Nanobody design against a CI-like repressor

The target is a CI-like repressor, or possibly one domain of it.

Target sequence: MDIDRIIARIRELMDRRGMQITTLADRAGIARPAMSRLLGGKVKNPTLDTLDNIAKALEVPTRELFPPEDSEIKGYIEMDEKVIVVKSRADLERIIEGQKE

The site spans two distant parts of the chain: a helical stretch near the N terminus, and the helices, strands and loops of the C-terminal region. The binder is a 119-residue nanobody (VHH), and the models cannot place its starting version on the target with confidence.

Starting sequence: QVKLQESGGGLVQPGGSLRLSCASSVPISTLLFMGWYRQAPGKQRELVAGIYDTGRIYYADSVKGRFTISRDDAKNTVFLQMNSLTTEDTAVYYCNALLESGGPISFYWGQGTQVTVSS

Predicted complex (target, then binder):
Amino acid sequence: MDIDRIIARIRELMDRRGMQITTLADRAGIARPAMSRLLGGKVKNPTLDTLDNIAKALEVPTRELFPPEDSEIKGYIEMDEKVIVVKSRADLERIIEGQKE
Amino acid sequence: QVKLQESGGGLVQPGGSLRLSCASSVPISTLLFMGWYRQAPGKQRELVAGIYDTGRIYYADSVKGRFTISRDDAKNTVFLQMNSLTTEDTAVYYCNALLESGGPISFYWGQGTQVTVSS
Repeated sequence: MDIDRIIARIRELMDRRGMQITTLADRAGIARPAMSRLLGGKVKNPTLDTLDNIAKALEVPTRELFPPEDSEIKGYIEMDEKVIVVKSRADLERIIEGQKE
Repeated sequence: QVKLQESGGGLVQPGGSLRLSCASSVPISTLLFMGWYRQAPGKQRELVAGIYDTGRIYYADSVKGRFTISRDDAKNTVFLQMNSLTTEDTAVYYCNALLESGGPISFYWGQGTQVTVSS
């Protein structure tokens, strides 16, 4: 887990939403001093529950807190009358790069 | 909404070089993928080269060693350097970008730029 990159992503998402650290803490159910320590890089091993609560407070899927190369992509592609489910990054790459079945 | 504008196409002799550019209306750091497809008359559109948000680069076998994809995040632009061109590289080249929006993954396309390799 690359915590410094995760923190940078959280700060980026906060900036996009104009969200203050105190508001994020309140929404995530995390004490304000604890949130300040986490975003200041003083917490080396946050729990997945903590990251999940932060993601919910930011109204994003938890995967958005992780750097792109560490994220599992889950989604779907709509094409005319077809929906192609994307279950992972490897799946996305297979769909984009290959048209073999 | 992602708007893509290609430039750099043209007429070139075999063995020549061209550099394609694709400018994005949004920061390219926010996209899952940017790439170049090409379509020759009577053929299906094929992926030529692309770069993922992770930095991973893909090249089609037919262009490996001749084409180089790169990006300039400050200019929101992706480039395709095409060297050692042959007549088989003649096609309309389309810039493509993928954006993920919390579930749906949307494809965006430029209008295309013609590349013609002829004596």

Every structure and outcome here is computed, and none is measured. Residues are numbered sequentially along each chain, not by an antibody scheme. Each design edits the reference, meaning the best binder so far, and is compared with it. Edits come in pairs, so one edit's share is usually uncertain.

Design 1. Tyr52Ile+Thr54Leu is predicted to be harmful. Both CDR2 positions become aliphatic and lose a hydroxyl. The binder has no reliable placement before or after, so contacts cannot explain the decline, and the starting sequence remains the reference.

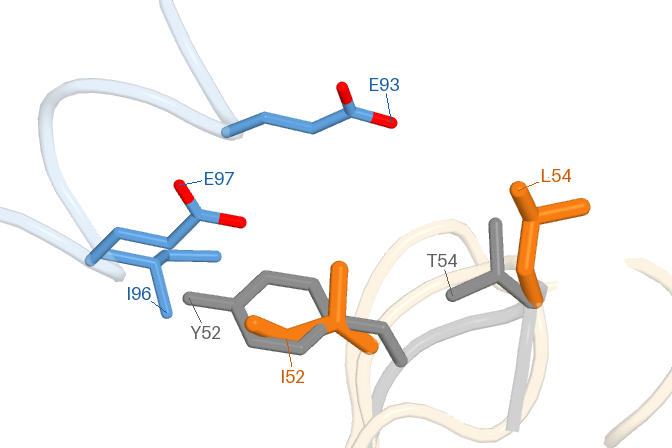
Tyr52Ile+Thr54Leu near target Glu93, Ile96 and Glu97, with the old binder laid onto the new pose, old side chains gray, new ones orange and target residues blue. In every panel, a dashed line is a polar contact in that particular model; only those that persist from model to model count as bonds in the text.

Design 2. With Tyr52Asp+Asp53Trp, computed binding goes down. The pair shifts an acid one place along CDR2 and puts a bulky ring where it was. The pose stays uncertain, and neither edit is kept.

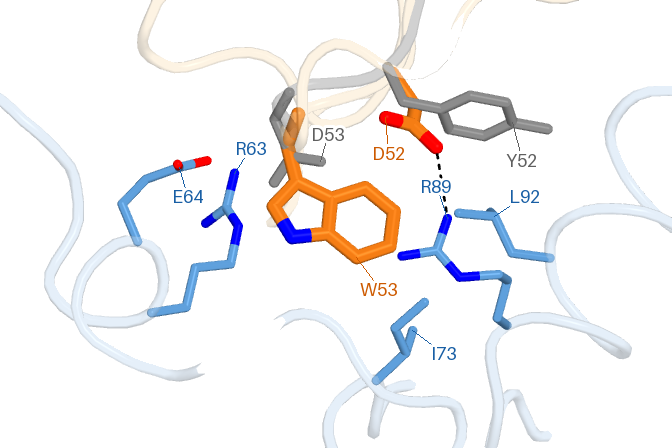
Tyr52Asp+Asp53Trp near target Arg63, Glu64, Ile73, Arg89 and Leu92, with the old binder laid onto the new pose.

Design 3. Tyr52Ser+Phe107Leu gives a poorer predicted binder. Aromatic rings are removed from both CDR2 and CDR3, with no dependable interface to show what that costs. The pair is dropped.

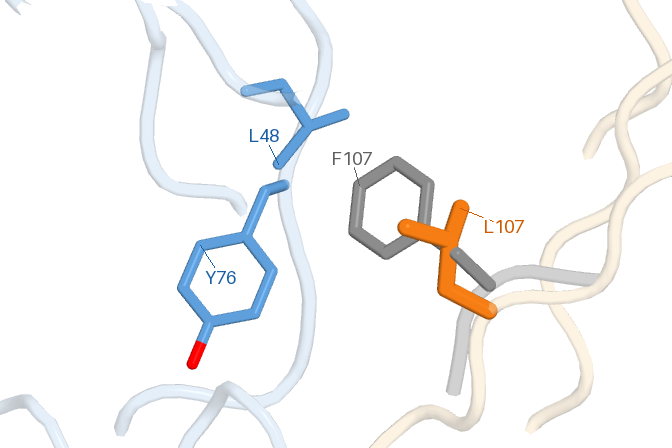
Phe107Leu near target Leu48 and Tyr76, with the old binder laid onto the new pose.

Design 4. Tyr58Gly+Ile105Val is predicted to diminish binding. It removes a whole side chain in CDR2 and shortens one in CDR3. The placement is still unresolved, and the reference stands.

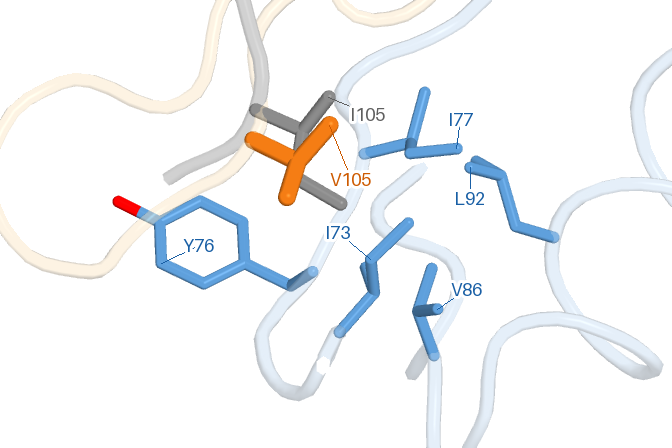
Ile105Val near target Ile73, Tyr76, Ile77, Val86 and Leu92.

Design 5. Computed binding goes down with Tyr52Asp+Tyr58Ile. Two CDR2 tyrosines give way to an acid and a branched hydrocarbon, again without a trustworthy pose, and the edits are discarded. Every design lacking Tyr52 has so far fared worse, though each carries a second edit.

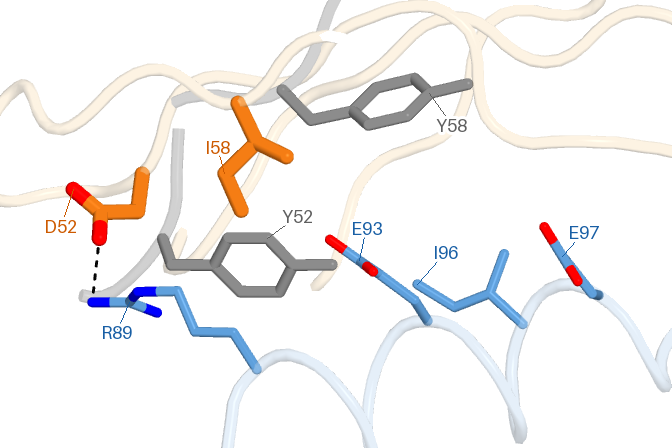
Tyr52Asp+Tyr58Ile near target Arg89, Glu93, Ile96 and Glu97.

Design 6. Thr30Glu+Gly102Asp is predicted to be harmless, with no real gain. Adding acids to CDR1 and CDR3 leaves the binder without a settled position, so the reference is unchanged.

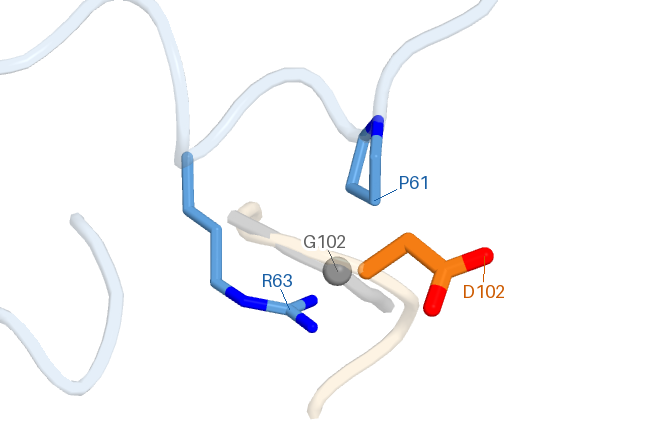
Gly102Asp near target Pro61 and Arg63, with the old binder laid onto the new pose.

Design 7. Thr30Val+Glu100Phe is predicted to boost binding, and becomes the reference. A confident pose now appears. In CDR1, Val30 rests against target Ala8 and Arg9 in the N-terminal helix. In CDR3, Phe100 lies against target Pro68, Glu72 and Ile73. A ring plausibly suits the proline and isoleucine better than a carboxylate does, and it avoids placing an acid beside Glu72.

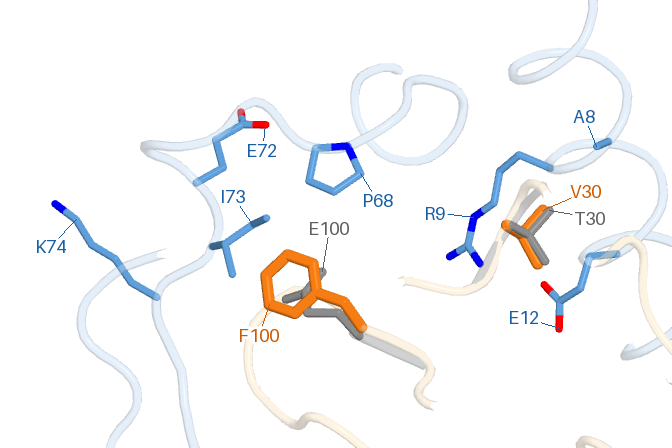
Thr30Val+Glu100Phe near target Ala8, Arg9, Pro68, Glu72 and Ile73, with the old binder laid onto the new pose.

Design 8. Ser101Arg+Gly102Leu yields a better predicted binder and is carried forward. In CDR3, Ser101 had no lasting contact, whereas Arg101 forms salt bridges with target Glu12 and Glu64 and leans on Arg16, despite their like charges. Gly102 grazed target Lys74, and Leu102 instead brushes Arg63 and Glu64. The backbone of binder Phe100 also gains a hydrogen bond to target Arg9. The arginine is the likelier contributor, since it links acids from two separate parts of the target chain.

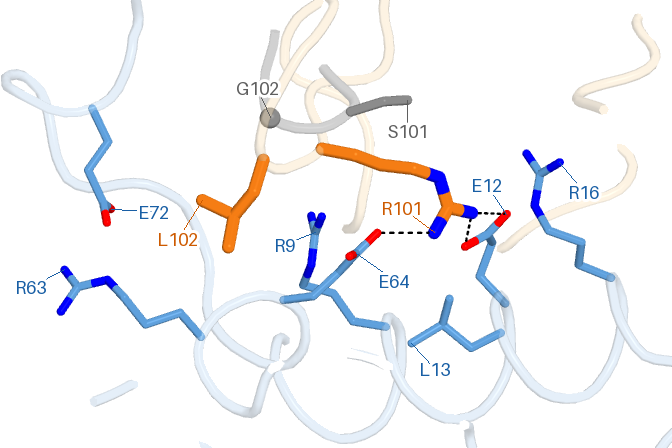
Ser101Arg+Gly102Leu near target Arg9, Glu12, Arg16, Arg63 and Glu64.

Design 9. Tyr58His+Phe100Leu is predicted to be harmful and is not kept. His58 sits against target Glu97 as the tyrosine did. Leu100 keeps target Pro68 but loses Glu72, Ile73 and the backbone hydrogen bond to Arg9. Binder Leu102 settles onto target Glu64, while Val26 and Arg101 lose their packing on target Glu12 and Arg16, respectively. Leucine appears too small to cover the patch that the phenyl ring spans.

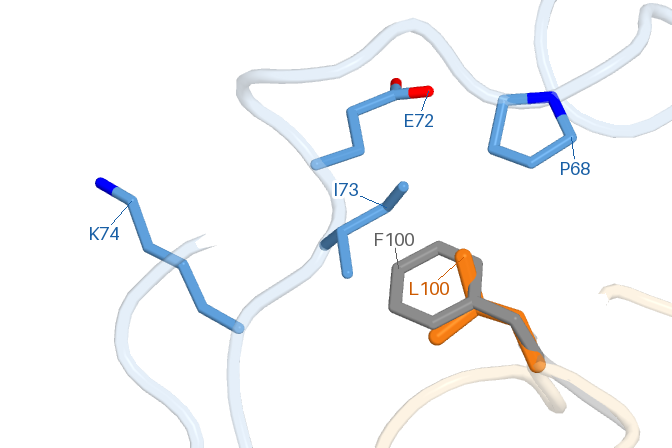
Phe100Leu near target Pro68, Glu72, Ile73 and Lys74.

Design 10. With Tyr58Gln+Pro104Ile, computed binding goes up sharply, and this becomes the reference. Gln58 retains the contact with target Glu97. In CDR3, Pro104 only skimmed target Tyr76, whereas Ile104 packs against it. Binder Leu32 now reaches target Ile73, and binder Tyr37 and Arg101 hydrogen-bond to the target backbone at Ile96 and Arg9, respectively. Binder Leu47 leaves target Ile96, and Phe100 loses its backbone bond to target Arg9. Replacing proline may let CDR3 settle more closely, but the glutamine could matter as much.

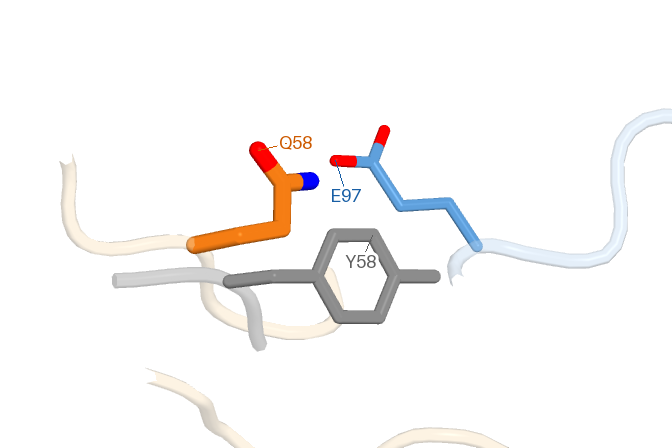
Tyr58Gln beside target Glu97.

Design 11. Tyr59Glu+Phe107Thr is predicted to be helpful and is adopted. Tyr59, in CDR2, had no stable partner, while Glu59 hydrogen-bonds through its backbone to target Lys100. Phe107 lay against target Ile77, but Thr107 makes only glancing contact with Ile77 and Glu78. Binder Val26 and Pro27 gain packing on target Asp15 and Arg11, and framework Arg38 forms a salt bridge with target Glu101. Binder Tyr37 loses its bond to target Ile96, and binder Leu47 and Tyr52 lose contacts with target Glu97. The scattered changes suggest that the whole binder shifts its seating.

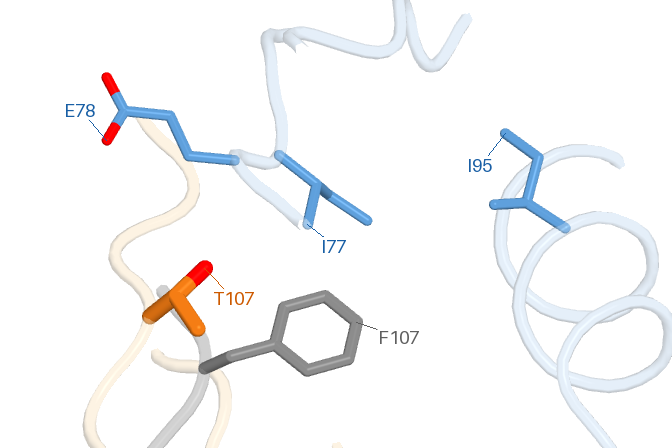
Phe107Thr near target Ile77, Glu78 and Ile95.

Design 12. Glu59Gln+Gly103Glu makes a much poorer predicted binder and is discarded. Gln59 keeps the backbone bond to target Lys100, and Glu103, like the glycine, scarcely reaches target Lys74 and Gly75. The visible loss is at binder Arg101, which gives up its packing on target Arg9 and its hydrogen bonds to the backbones of Arg9 and Glu64. Glycine at 103 may allow the CDR3 shape that holds this arginine in place.

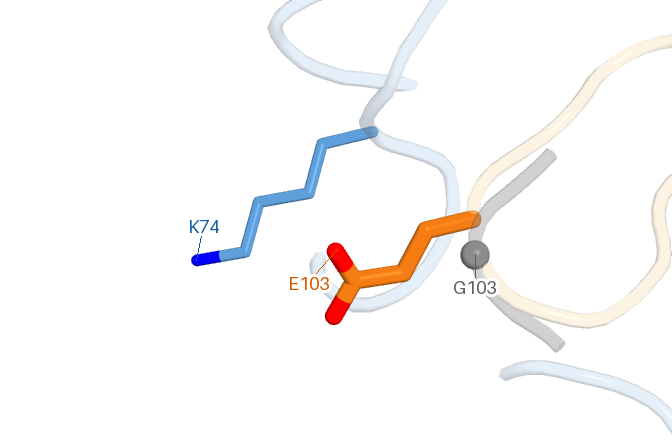
Gly103Glu beside target Lys74.

Design 13. Glu59Gln+Thr107Val leaves computed binding about the same, so the reference holds. Gln59 now only grazes target Lys100, while Val107 packs against Ile77 in a target strand, more closely than threonine did. Unless the valine masks a cost, the charge at 59 matters little, which points to Gly103Glu as the main cause of the fall in design 12.

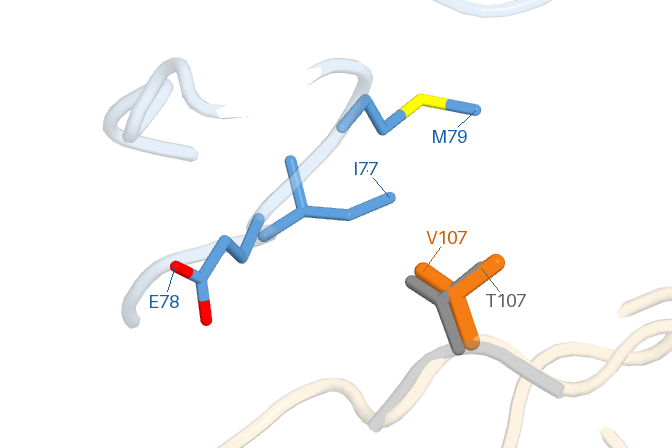
Thr107Val near target Ile77, Glu78 and Met79.

Design 14. Val30Ser+Tyr52Phe is predicted to be harmless but brings no gain, and is not adopted. Ser30 keeps the valine's contacts with target Arg9 and Glu12 and adds Ala8. Phe52 keeps the tyrosine's contacts with target Glu93 and Ile96 and adds Leu92. Binder Arg101 loses its packing on target Arg9. The hydroxyl at 52 seems dispensable, and the tolerance of serine at 30 suggests that Phe100 drove the gain in design 7.

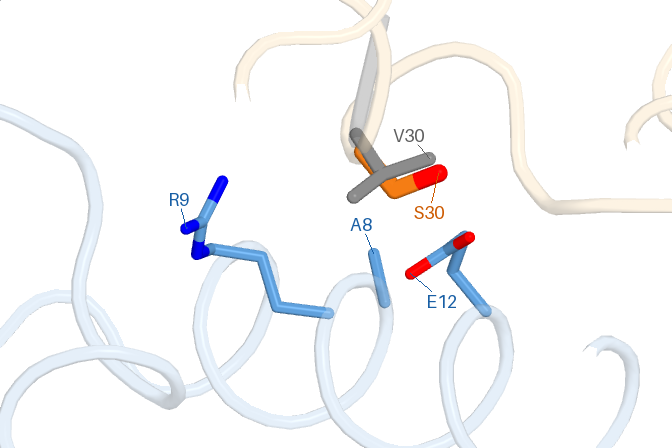
Val30Ser near target Ala8, Arg9 and Glu12.

Design 15. Ser29Asn+Arg56Ser is predicted to diminish binding and is dropped. In CDR1, Asn29 stays at the fringe, brushing target Asp4 as well as Arg5 and Ala8. In CDR2, Arg56 packed on target Glu93 and formed salt bridges with Glu93 and Glu97, but Ser56 holds no partner. Binder Arg101 also loses its hold on target Arg9. A new salt bridge from binder Arg45 to target Asp80 and the return of Phe100's backbone bond to target Arg9 do not make up the loss, which most likely comes from removing the positive charge facing the acidic helix.

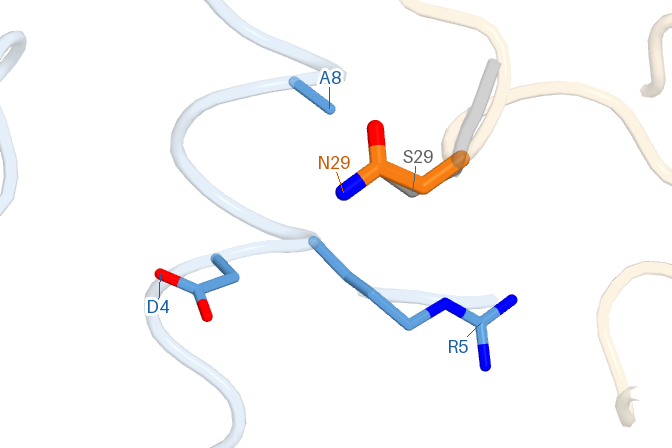
Ser29Asn near target Asp4, Arg5 and Ala8.

Design 16. Computed binding goes down steeply with Tyr52Arg+Leu99Gly, and neither edit is kept. Arg52 forms salt bridges with target Glu93 and Glu97 but gives up the ring's contact with Ile96. In CDR3, Leu99 lay against target Glu12, and glycine leaves that contact empty. Binder Phe100 regains its backbone bond to target Arg9, yet CDR1 residues Val26, Pro27 and Val30 lose packing on target Asp15, Arg11 and Glu12, respectively. Leu99 may brace CDR1 against that helix, and the new salt bridges, to acids that binder Arg56 already serves, do not compensate.

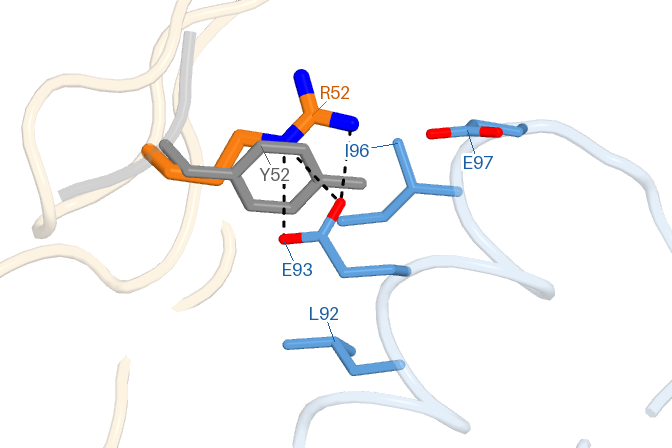
Tyr52Arg near target Leu92, Glu93, Ile96 and Glu97.

Design 17. Pro27Trp+Tyr52Asn gives a poorer predicted binder and is set aside. Trp27 adds target Ile7 to the proline's contacts with Ala8 and Arg11, but neighboring binder Val26 comes away from target Glu12 and Asp15. Asn52 hydrogen-bonds to target Glu93 and no longer covers Ile96. Binder Thr54 loses target Arg89, while binder Leu98 gains target Leu92. Either the bulky indole displacing CDR1 or the missing ring at 52 could account for the decline.

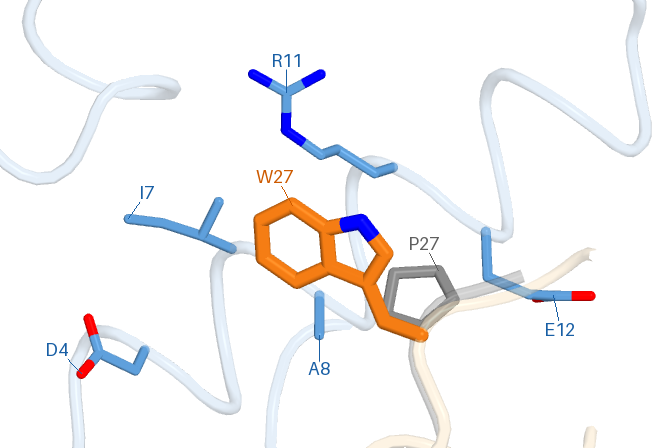
Pro27Trp near target Asp4, Ile7, Ala8, Arg11 and Glu12.

The best binder overall is design 11, which carries Thr30Val+Tyr58Gln+Tyr59Glu+Glu100Phe+Ser101Arg+Gly102Leu+Pro104Ile+Phe107Thr. Its predicted binding is far better than that of the starting sequence, and its modelled interface is confident.

Final sequence: QVKLQESGGGLVQPGGSLRLSCASSVPISVLLFMGWYRQAPGKQRELVAGIYDTGRIQEADSVKGRFTISRDDAKNTVFLQMNSLTTEDTAVYYCNALLFRLGIISTYWGQGTQVTVSS

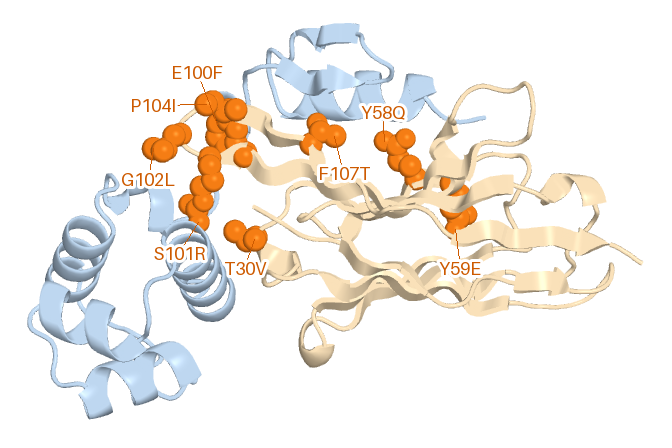
The whole final complex, with the target pale blue, the binder pale orange and side chains that differ from the start as orange spheres.

The predictions favor a binder that uses CDR3 to tie the two parts of the site together. That means an aromatic ring at 100 over target Pro68, Glu72 and Ile73, an arginine at 101 between target Glu12 and Glu64, and glycine at 103. Binder Leu102 lies against target Glu64, and Ile105 against target Ile77 and Val86. Ile104 belongs to the largest predicted gain, although its share is unknown. Along the target's N-terminal helix, the models favor close packing from binder Val26, Pro27 and Leu99, with a small residue at 30.

On the target's C-terminal helix, the predictions favor tyrosine or phenylalanine at binder position 52 to cover Ile96, arginine at 56 for Glu93 and Glu97, and Gln58, which hydrogen-bonds to the backbone of those same acids. Binder Asp53 pairs with target Arg5 and Arg89. Framework residues Tyr37, Arg38, Leu47 and Ser62 hold the target's tail from Gln99 to Glu101, though none is tested by an edit. Positions 59 and 107 appear to accept conservative changes.

Bearing in mind that every edit has a partner, the predictions argue against a nonaromatic residue at 52 or 100, removing the side chain at 99, losing the charge at 56, glutamate at 103 and tryptophan at 27. They favor keeping the existing packing and Arg101's contacts over adding a salt bridge at their expense.